# Edits to a helical minibinder against Csm2

A tyrosine near the end of the target chain is the landmark of this site, where a helical surface runs from a cluster of glutamates to an aromatic patch beside an acidic loop. The target was the CRISPR system Cms protein Csm2 from Methanobrevibacter, possibly a single domain of it. All structures and outcomes here are model predictions, and experiments might show different effects.

Target sequence: MASYRNQNKDNGEMKKITDEIKNCNMLKDIGIKKFVDVDDGYAYVVAENSKNLKTNQLRKFFAAIRKIEQKNSWDEIESEFYLIKPRMAVSVGRKKMPKPFYKLIMTCMEKVDIGSEEEKMENLKVFIEFFESIVAYHKYLYGE

Starting design: NSDDEEDEEEARKLKLELRIELARYIAKRVDKYFEALKNGNLSEDEEEELREKAKEDIREALDKYLAKMKAVESQ

Folding the sequences together gives this model.
């Protein structure tokens, strides 16, 4: 079976999506179709280009991010939010997380920490929506 | 007008909740696809049909939620 010879295009598509997110004002300004559409949405394409990232590793980071949302205010969230970056950087250094995926997530996080407290909380919910959809499509494509 | 601002804030919250519901639906639909895949003794053609059905269901859900979000804006 020749599955790997025609499937792996991860740097170009990941960089394009990362640049498009970098160019938005806030993460919540990106529409749901752009994030979750099958085949063409960001979450599907990110998952498709992240074959070397294990679904269980994605789930662990998603669980950590979702736990942060359970806080009631940005002041409580902020310290936990800043700790996500070094945790992911450790995974990159241990070669468990591809650098393009790390750069994408860091860019998304920059677009969460913008605006009023209410806007930051809304951006965080959109980030969780996006991450959950990445996990779902990764499972669909490669998972267990 | 504070009533208008409250209505706009409520609409924004409703649209956000609809986005979250759609993401949860997609995750559940993928799980359903995997259960069917693992429980069946399926040919490659049958697996492709399950895959295409899952995609179709997700596209239909996206269309429904987009329509709901638009209706919230029109109020």
């Amino acid at each position: 079976m020749a599955s790997y010879r025609n499937q792996n295009k991860d740097n170009g598509e990941m960089k394009k999506i990362t640049d498009e997110i970098k160019n938005c004002n806030m993460l919540k300004d990106i529409g749901i179709k752009k994030f979750v559409d099958v085949d063409d949405g960001y979450a599907y394409v990110v998952a498709e280009n992240s074959k070397n990232l294990k679904t269980n590793q994605l789930r662990k980071f998603f669980a950590a991010i979702r736990k942060i949302e359970q806080k009631n205010s940005w002041d409580e969230i902020e310290s936990e939010f800043y700790l996500i970056k070094p945790r992911m950087a450790v995974s990159v250094g241990r070669k468990k997380m591809p650098k393009p995926f790390y750069k994408l997530i860091m860019t998304c996080m920059e677009k969460v920490d913008i605006g009023s407290e209410e806007e930051k909380m809304e951006n965080l919910k959109v980030f969780i929506e996006f991450f959950e959809s990445i996990v779902a499509y990764h499972k669909y494509l490669y998972g267990e | 007008n504070s009533d208008d601002e409250e209505d706009e804030e409520e609409a924004r919250k409703l649209k956000l909740e609809l986005r979250i519901e759609l993401a949860r639906y997609i995750a559940k639909r993928v799980d359903k696809y995997f259960e069917a895949l693992k429980n069946g003794n399926l040919s490659e053609d049958e697996e492709e049909e399950l895959r295409e059905k899952a995609k179709e269901d997700i596209r239909e859900a996206l269309d429904k939620y987009l329509a709901k979000m638009k209706a919230v804006e029109s109020q």

The 75-residue binder met the target with two helices. The first ran from the target's E118 and E122, past E129, to that tyrosine, Y140. The second lay along the target's I32, K33 and the loop from D37 to D39. Each trial edited the running best, initially the starting design, and was compared with it.

## Trial 1: R12L

The short version for R12L: much worse predicted binding. The binder's R12, early in the first helix, had formed salt bridges with the target's E118 and E122. The variant could not be placed reliably on the target. Leucine offers carboxylates neither charge nor hydrogen bonds, so the edit probably removed an electrostatic anchor.

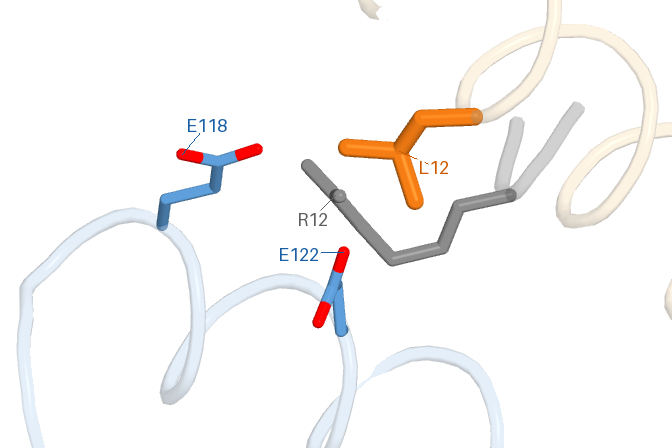
R12L beside the target's E118 and E122, with the old side chain gray, the new one orange and target residues blue. In every panel, a dashed line is a polar contact in that particular model; only those that persist from model to model count as bonds in the text.

## Trial 2: R59I

R59I was flagged for a large fall in predicted affinity. In the binder's second helix, R59 had rested against the target's V38 and paired with D39. With isoleucine, the binding arrangement became uncertain. A short, branched hydrocarbon may suit this acidic loop less than a long, flexible, positive side chain does.

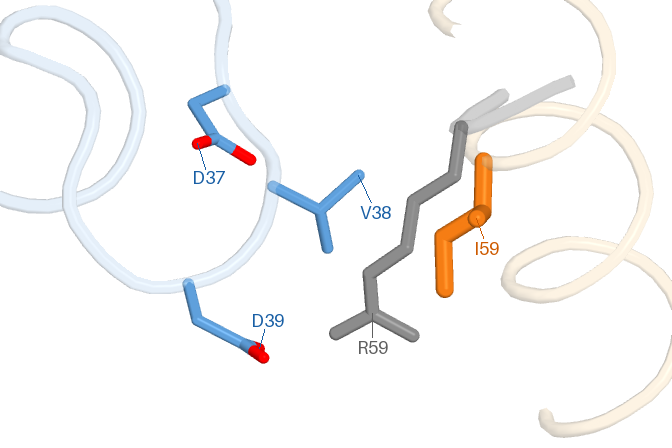
R59I at the target's D37, V38 and D39.

## Trial 3: A23V

The A23V variant showed far poorer predicted binding. The binder's A23 had sat against the target's E129, midway along the first helix. Valine is bulkier and less favorable in helices, but no dependable complex emerged to show whether either property mattered. The contacts left this result unexplained.

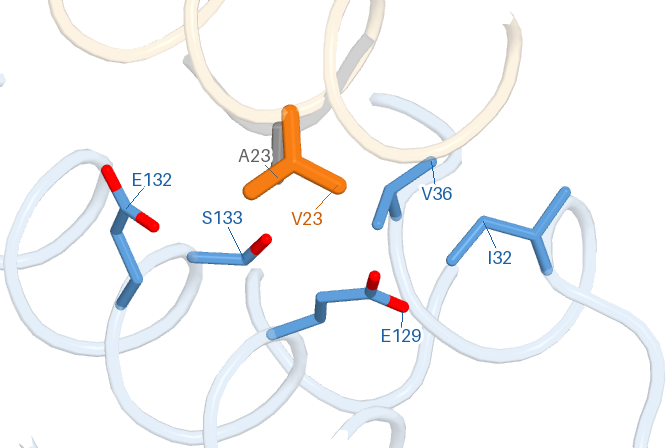
A23V among the target's I32, V36, E129, E132 and S133.

## Trial 4: E9K

In short, E9K was expected to worsen binding. The binder's E9 had been close to the like-charged E118 of the target, but lysine found no stable partner there. Elsewhere, the binder's R19 and R59 gained contacts, while its L16, I26 and V30 lost touch with the target's K125, Y137 and K139, respectively. Those shifts along the first helix may have outweighed any relief from repulsion.

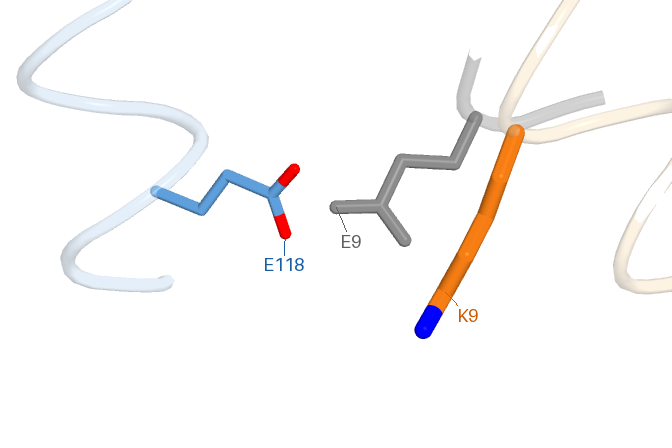
E9K near the target's E118.

## Trial 5: R24Y

For R24Y, the predicted affinity went sharply down. The binder's R24, in the first helix, had been near the target's R66, another pairing of like charges. Tyrosine removed the positive charge, yet the model no longer settled on a binding position. That single starting contact did not account for the loss.

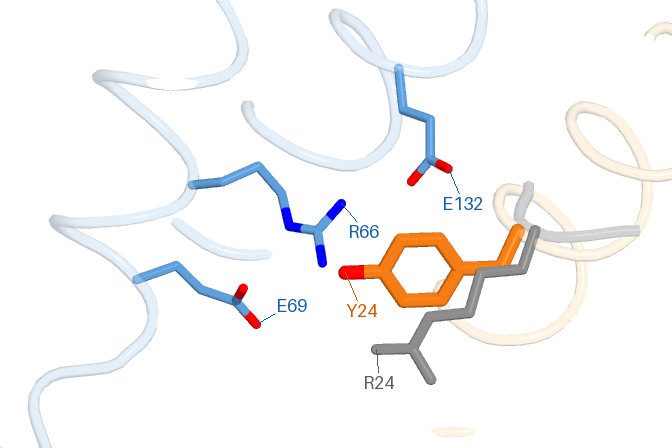
R24Y near the target's R66, E69 and E132.

## Trial 6: R19S+R51A+L62T

The R19S+R51A+L62T variant showed much poorer modelled binding. The binder's R19 had hydrogen-bonded to the backbone of the target's K28 and I30, lain against I32 and V126, and formed a salt bridge with E129. In the second helix, R51 had touched the target's Y140, and L62 its K33 and D37. All three replacements were smaller and probably gave up contact surface. The complex was too uncertain to read, and no edit could be blamed individually.

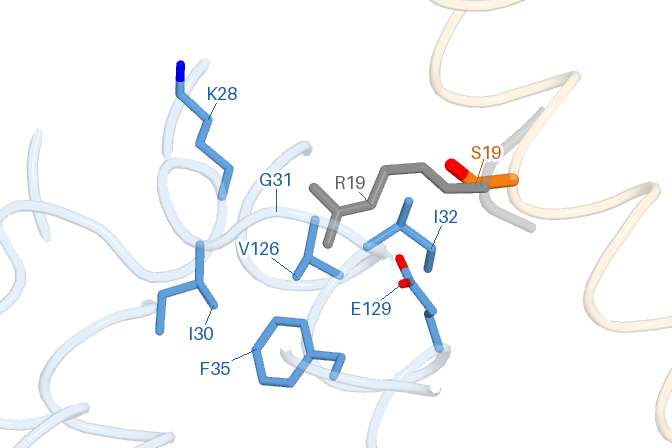
R19S, overlaid on the earlier design's pose, near the target's K28, I30, I32, V126 and E129.

## Trial 7: L22N

The verdict on L22N: far worse predicted binding. The binder's L22 had only grazed the target's I32 and V36, and the variant had no trustworthy placement. Such light contact hardly explained the result. Asparagine is polar and a poor helix former, so it may have unsettled the first helix or its nonpolar surroundings.

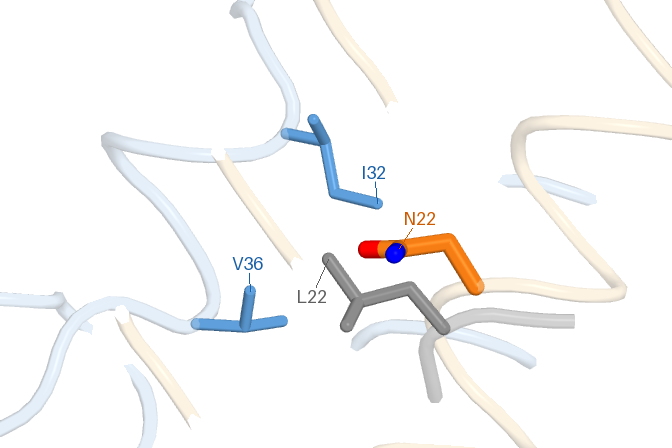
L22N next to the target's I32 and V36.

## Trial 8: I20V

I20V was marked down in predicted affinity. The binder's I20 had leaned on the target's K125, whereas valine, one carbon shorter, merely brushed E129. The binder's R12 also lost its salt bridge to the target's E118, F34 lost contact with Y140, and E9 came near the like-charged E122. The extra reach of isoleucine may have helped seat the whole first helix.

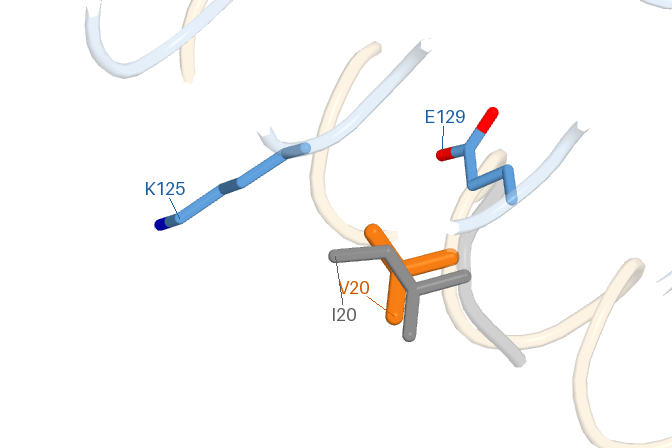
I20V beside the target's K125 and E129.

## Trial 9: R24N+I58A+M69W

The R24N+I58A+M69W variant showed far weaker computed binding. The binder's R24 had been near the target's R66, while I58 and M69 in the second helix had covered the target's V38 and I32. No reliable arrangement was found. Alanine could have left V38 exposed and tryptophan could have crowded I32, but the three effects were inseparable.

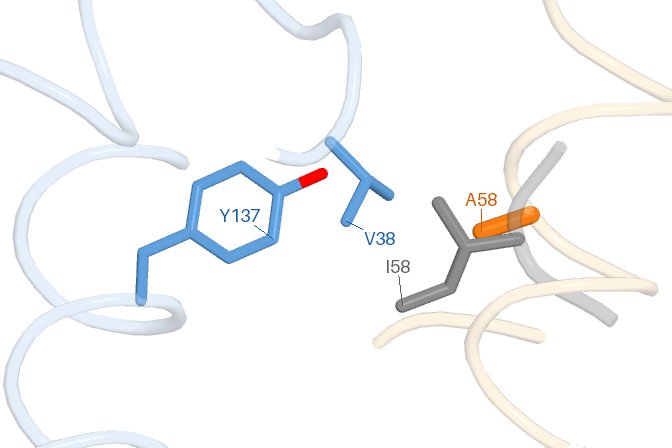
I58A, overlaid on the earlier design's pose, by the target's V38 and Y137.

## Trial 10: F34Y+K55G+I58W

The short version for F34Y+K55G+I58W: much worse modelled binding. The binder's F34 had lain across the target's K139, Y140, G143 and E144. K55 had touched the target's V38 and Y140 and paired with D39, and I58 had also met V38. The variant's position on the target was unresolved. Glycine removed a charged side chain and tends to loosen helices, while the other edits added bulk, so any of them could have contributed.

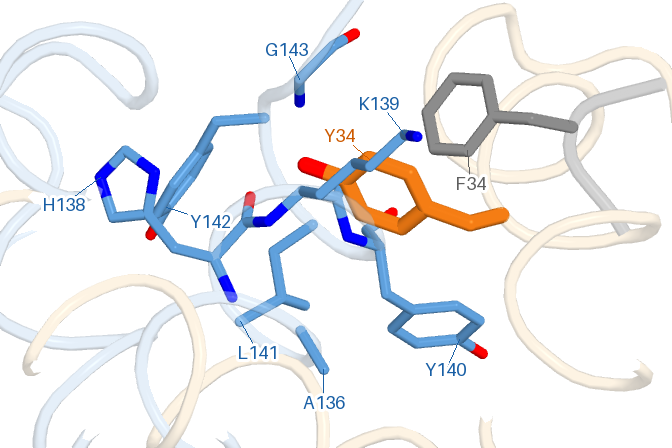
F34Y, overlaid on the earlier design's pose, near the target's A136, K139, Y140 and G143.

## Trial 11: V30I

V30I was flagged for a rise in predicted affinity. The binder's V30, late in the first helix, had contacted the target's A136, K139 and Y140. Isoleucine kept A136 and Y140 and reached Y137 in place of K139. Farther away, the binder's K13 gained a salt bridge with the target's E118. The added carbon probably filled the space by the target's tyrosines more fully. V30I was carried forward into the running best.

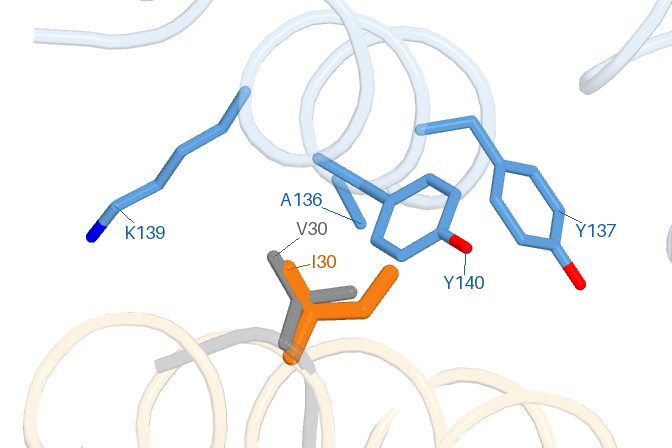
V30I against the target's A136, Y137, K139 and Y140.

## Trial 12: R19D+I20H+R51I

The R19D+I20H+R51I variant showed much poorer predicted binding, with no clearly defined complex. The binder's R19 had engaged the target's E129, I32, V126 and I30 backbone, while I20 had met K125 and R51 had met Y140. Aspartate put a negative charge where arginine had paired with a glutamate, a plausible source of repulsion. The other two edits could also have been costly.

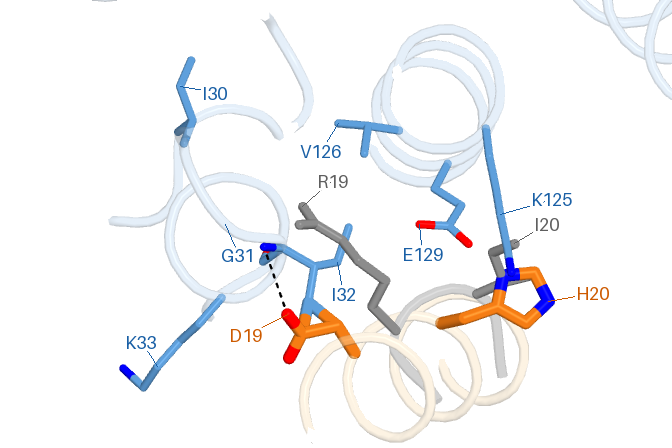
R19D+I20H near the target's I30, I32, K125, V126 and E129.

## Trial 13: R51K

In brief, R51K was predicted to bind better. The binder's R51 had rested on the target's Y140. Lysine kept that contact and added a hydrogen bond involving the backbone there, although the salt bridge between the binder's K13 and the target's E118 disappeared. The slimmer tip of lysine may have fitted this end of the target helix better while preserving the charge. R51K joined V30I in the running best.

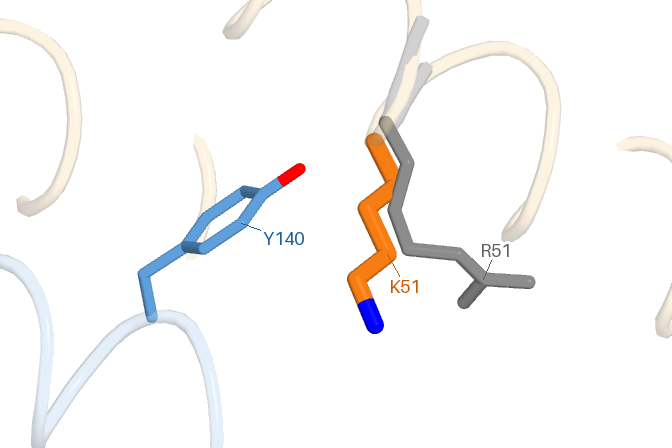
R51K beside the target's Y140.

## Trial 14: L16Q

With L16Q, predicted affinity dropped steeply. The binder's L16, in the first helix, had been nestled against the target's E122 and K125, and the variant could not be positioned with confidence. Although both partners are charged, their side chains have hydrocarbon stems. Leucine probably covered those stems better than polar glutamine could.

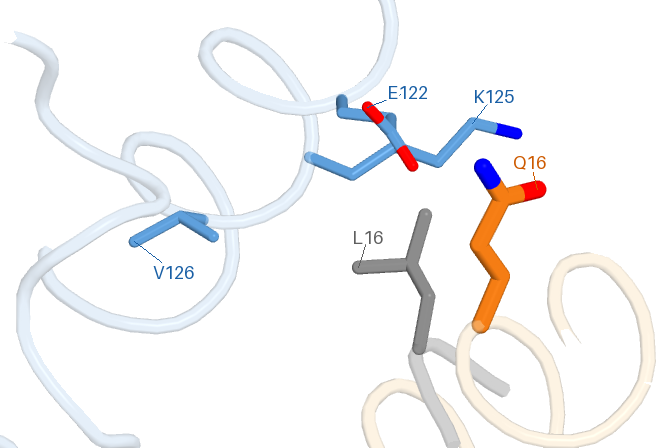
L16Q at the target's E122, K125 and V126.

## Trial 15: E6M+R59K+L62I

The E6M+R59K+L62I variant showed better predicted binding. The binder's position 6 had no lasting target contact before or after. K59 stayed against the target's V38 but lacked the salt bridge that arginine had made with D39, so that pairing was apparently dispensable here. I62 kept the target's D37 and traded K33 for V36, a more nonpolar partner. That exchange may have helped, but no edit was tested alone. All three entered the running best.

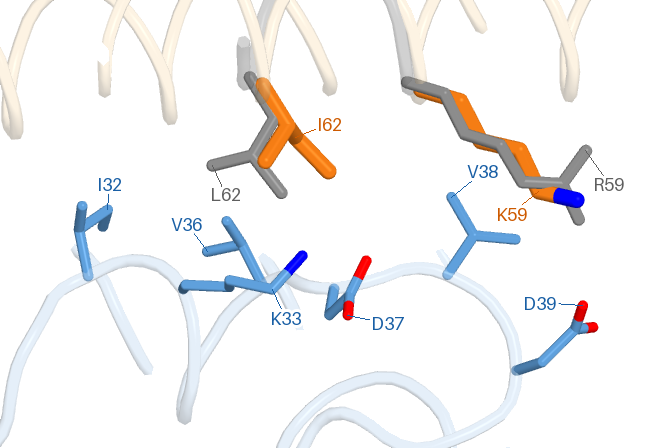
L62I+R59K along the target's K33, V36, D37, V38 and D39.

## Trial 16: R19Q

The summary for R19Q: far worse computed binding. Glutamine at the binder's position 19 retained contact only with the target's I32. Gone were the salt bridge to E129, the hydrogen bond to the I30 backbone and the contact with V126. The shorter, neutral side chain seemed unable, in this setting, to span the target's loop and helix as arginine had.

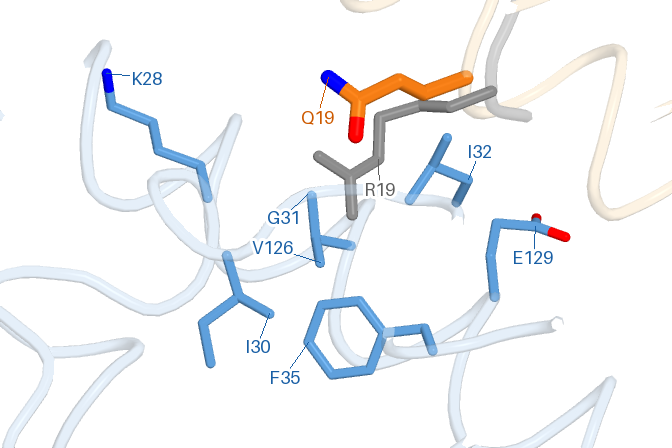
R19Q among the target's I30, I32, V126 and E129.

## Trial 17: R19Q+A23V+S74A

For R19Q+A23V+S74A, predicted affinity was roughly flat. This time the binder's Q19 touched the target's I32 and hydrogen-bonded to E129, while V23 extended alanine's contact with E129 to include E132. Position 74 stayed clear of the target. The binder's I20 lost contact with the target's K125, and R12 no longer lay near the like-charged K28.

R19Q and A23V had each been strongly unfavorable alone, though A23V was tested on the starting design. Valine may have compensated for the smaller residue one turn away, but a role for S74A could not be excluded. The running best was unchanged.

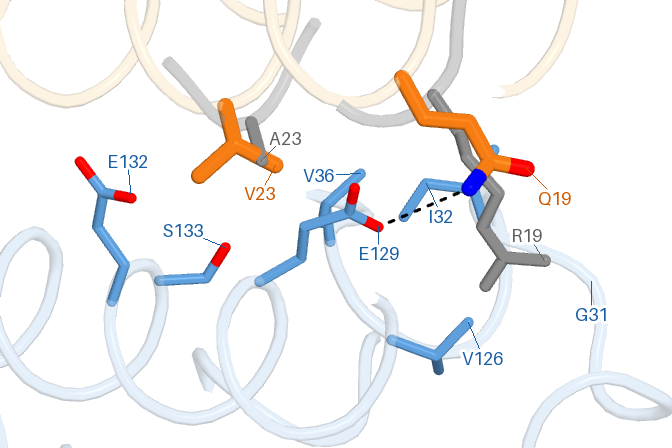
R19Q+A23V near the target's I32, V126, E129 and E132.

## Trial 18: I30R

The I30R variant showed far poorer modelled binding. In the running best, the binder's I30 lay against the target's A136, Y137, K139 and Y140. Arginine left the complex ill defined. A long, charged side chain probably suited this largely nonpolar patch badly, especially next to the target's positive K139.

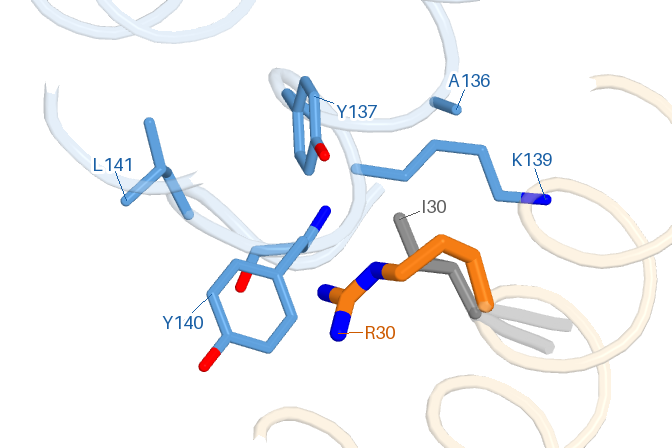
I30R, overlaid on the earlier design's pose, at the target's A136, Y137, K139, Y140 and L141.

## The final design

The overall best came from trial 15 and carried E6M+V30I+R51K+R59K+L62I. Its predicted binding was far better than that of the starting design, and its interface was modelled with confidence.

Final design: NSDDEMDEEEARKLKLELRIELARYIAKRIDKYFEALKNGNLSEDEEEELKEKAKEDIKEAIDKYLAKMKAVESQ

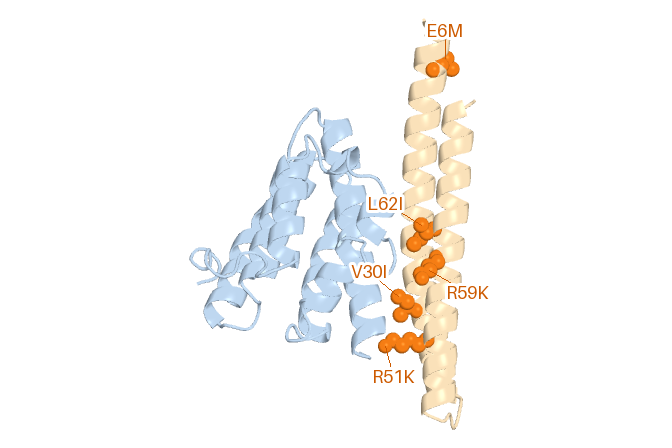
The final complex, with the target pale blue, the binder pale orange and side chains that differ from the start as orange spheres.

## What the target wants from a binder

Along the first helix, the predictions favored arginine at binder position 12 for the target's E118 and E122, leucine at 16, and isoleucine at 20 against K125. Arginine at 19, linking the target's E129 to its I30 backbone, was best kept with alanine at 23. Glutamine and valine there broke even only together and alongside S74A.

Around the target's Y140, the predictions favored isoleucine at binder position 30 and lysine at 51, each supported by a single edit. The binder's Y33 and F34 completed that patch. Along the target's V36 to D39, the best design used lysines at 55 and 59 and isoleucines at 58 and 62, though their separate contributions remained uncertain.

The predictions argued against polar residues at binder positions 16 and 22, arginine at 30, and branched hydrocarbons in place of the positive side chains at 12 and 59. Removing apparent charge repulsion at 9 or 24 also backfired. The edits that improved predicted binding at the interface kept each side chain's character and adjusted its shape.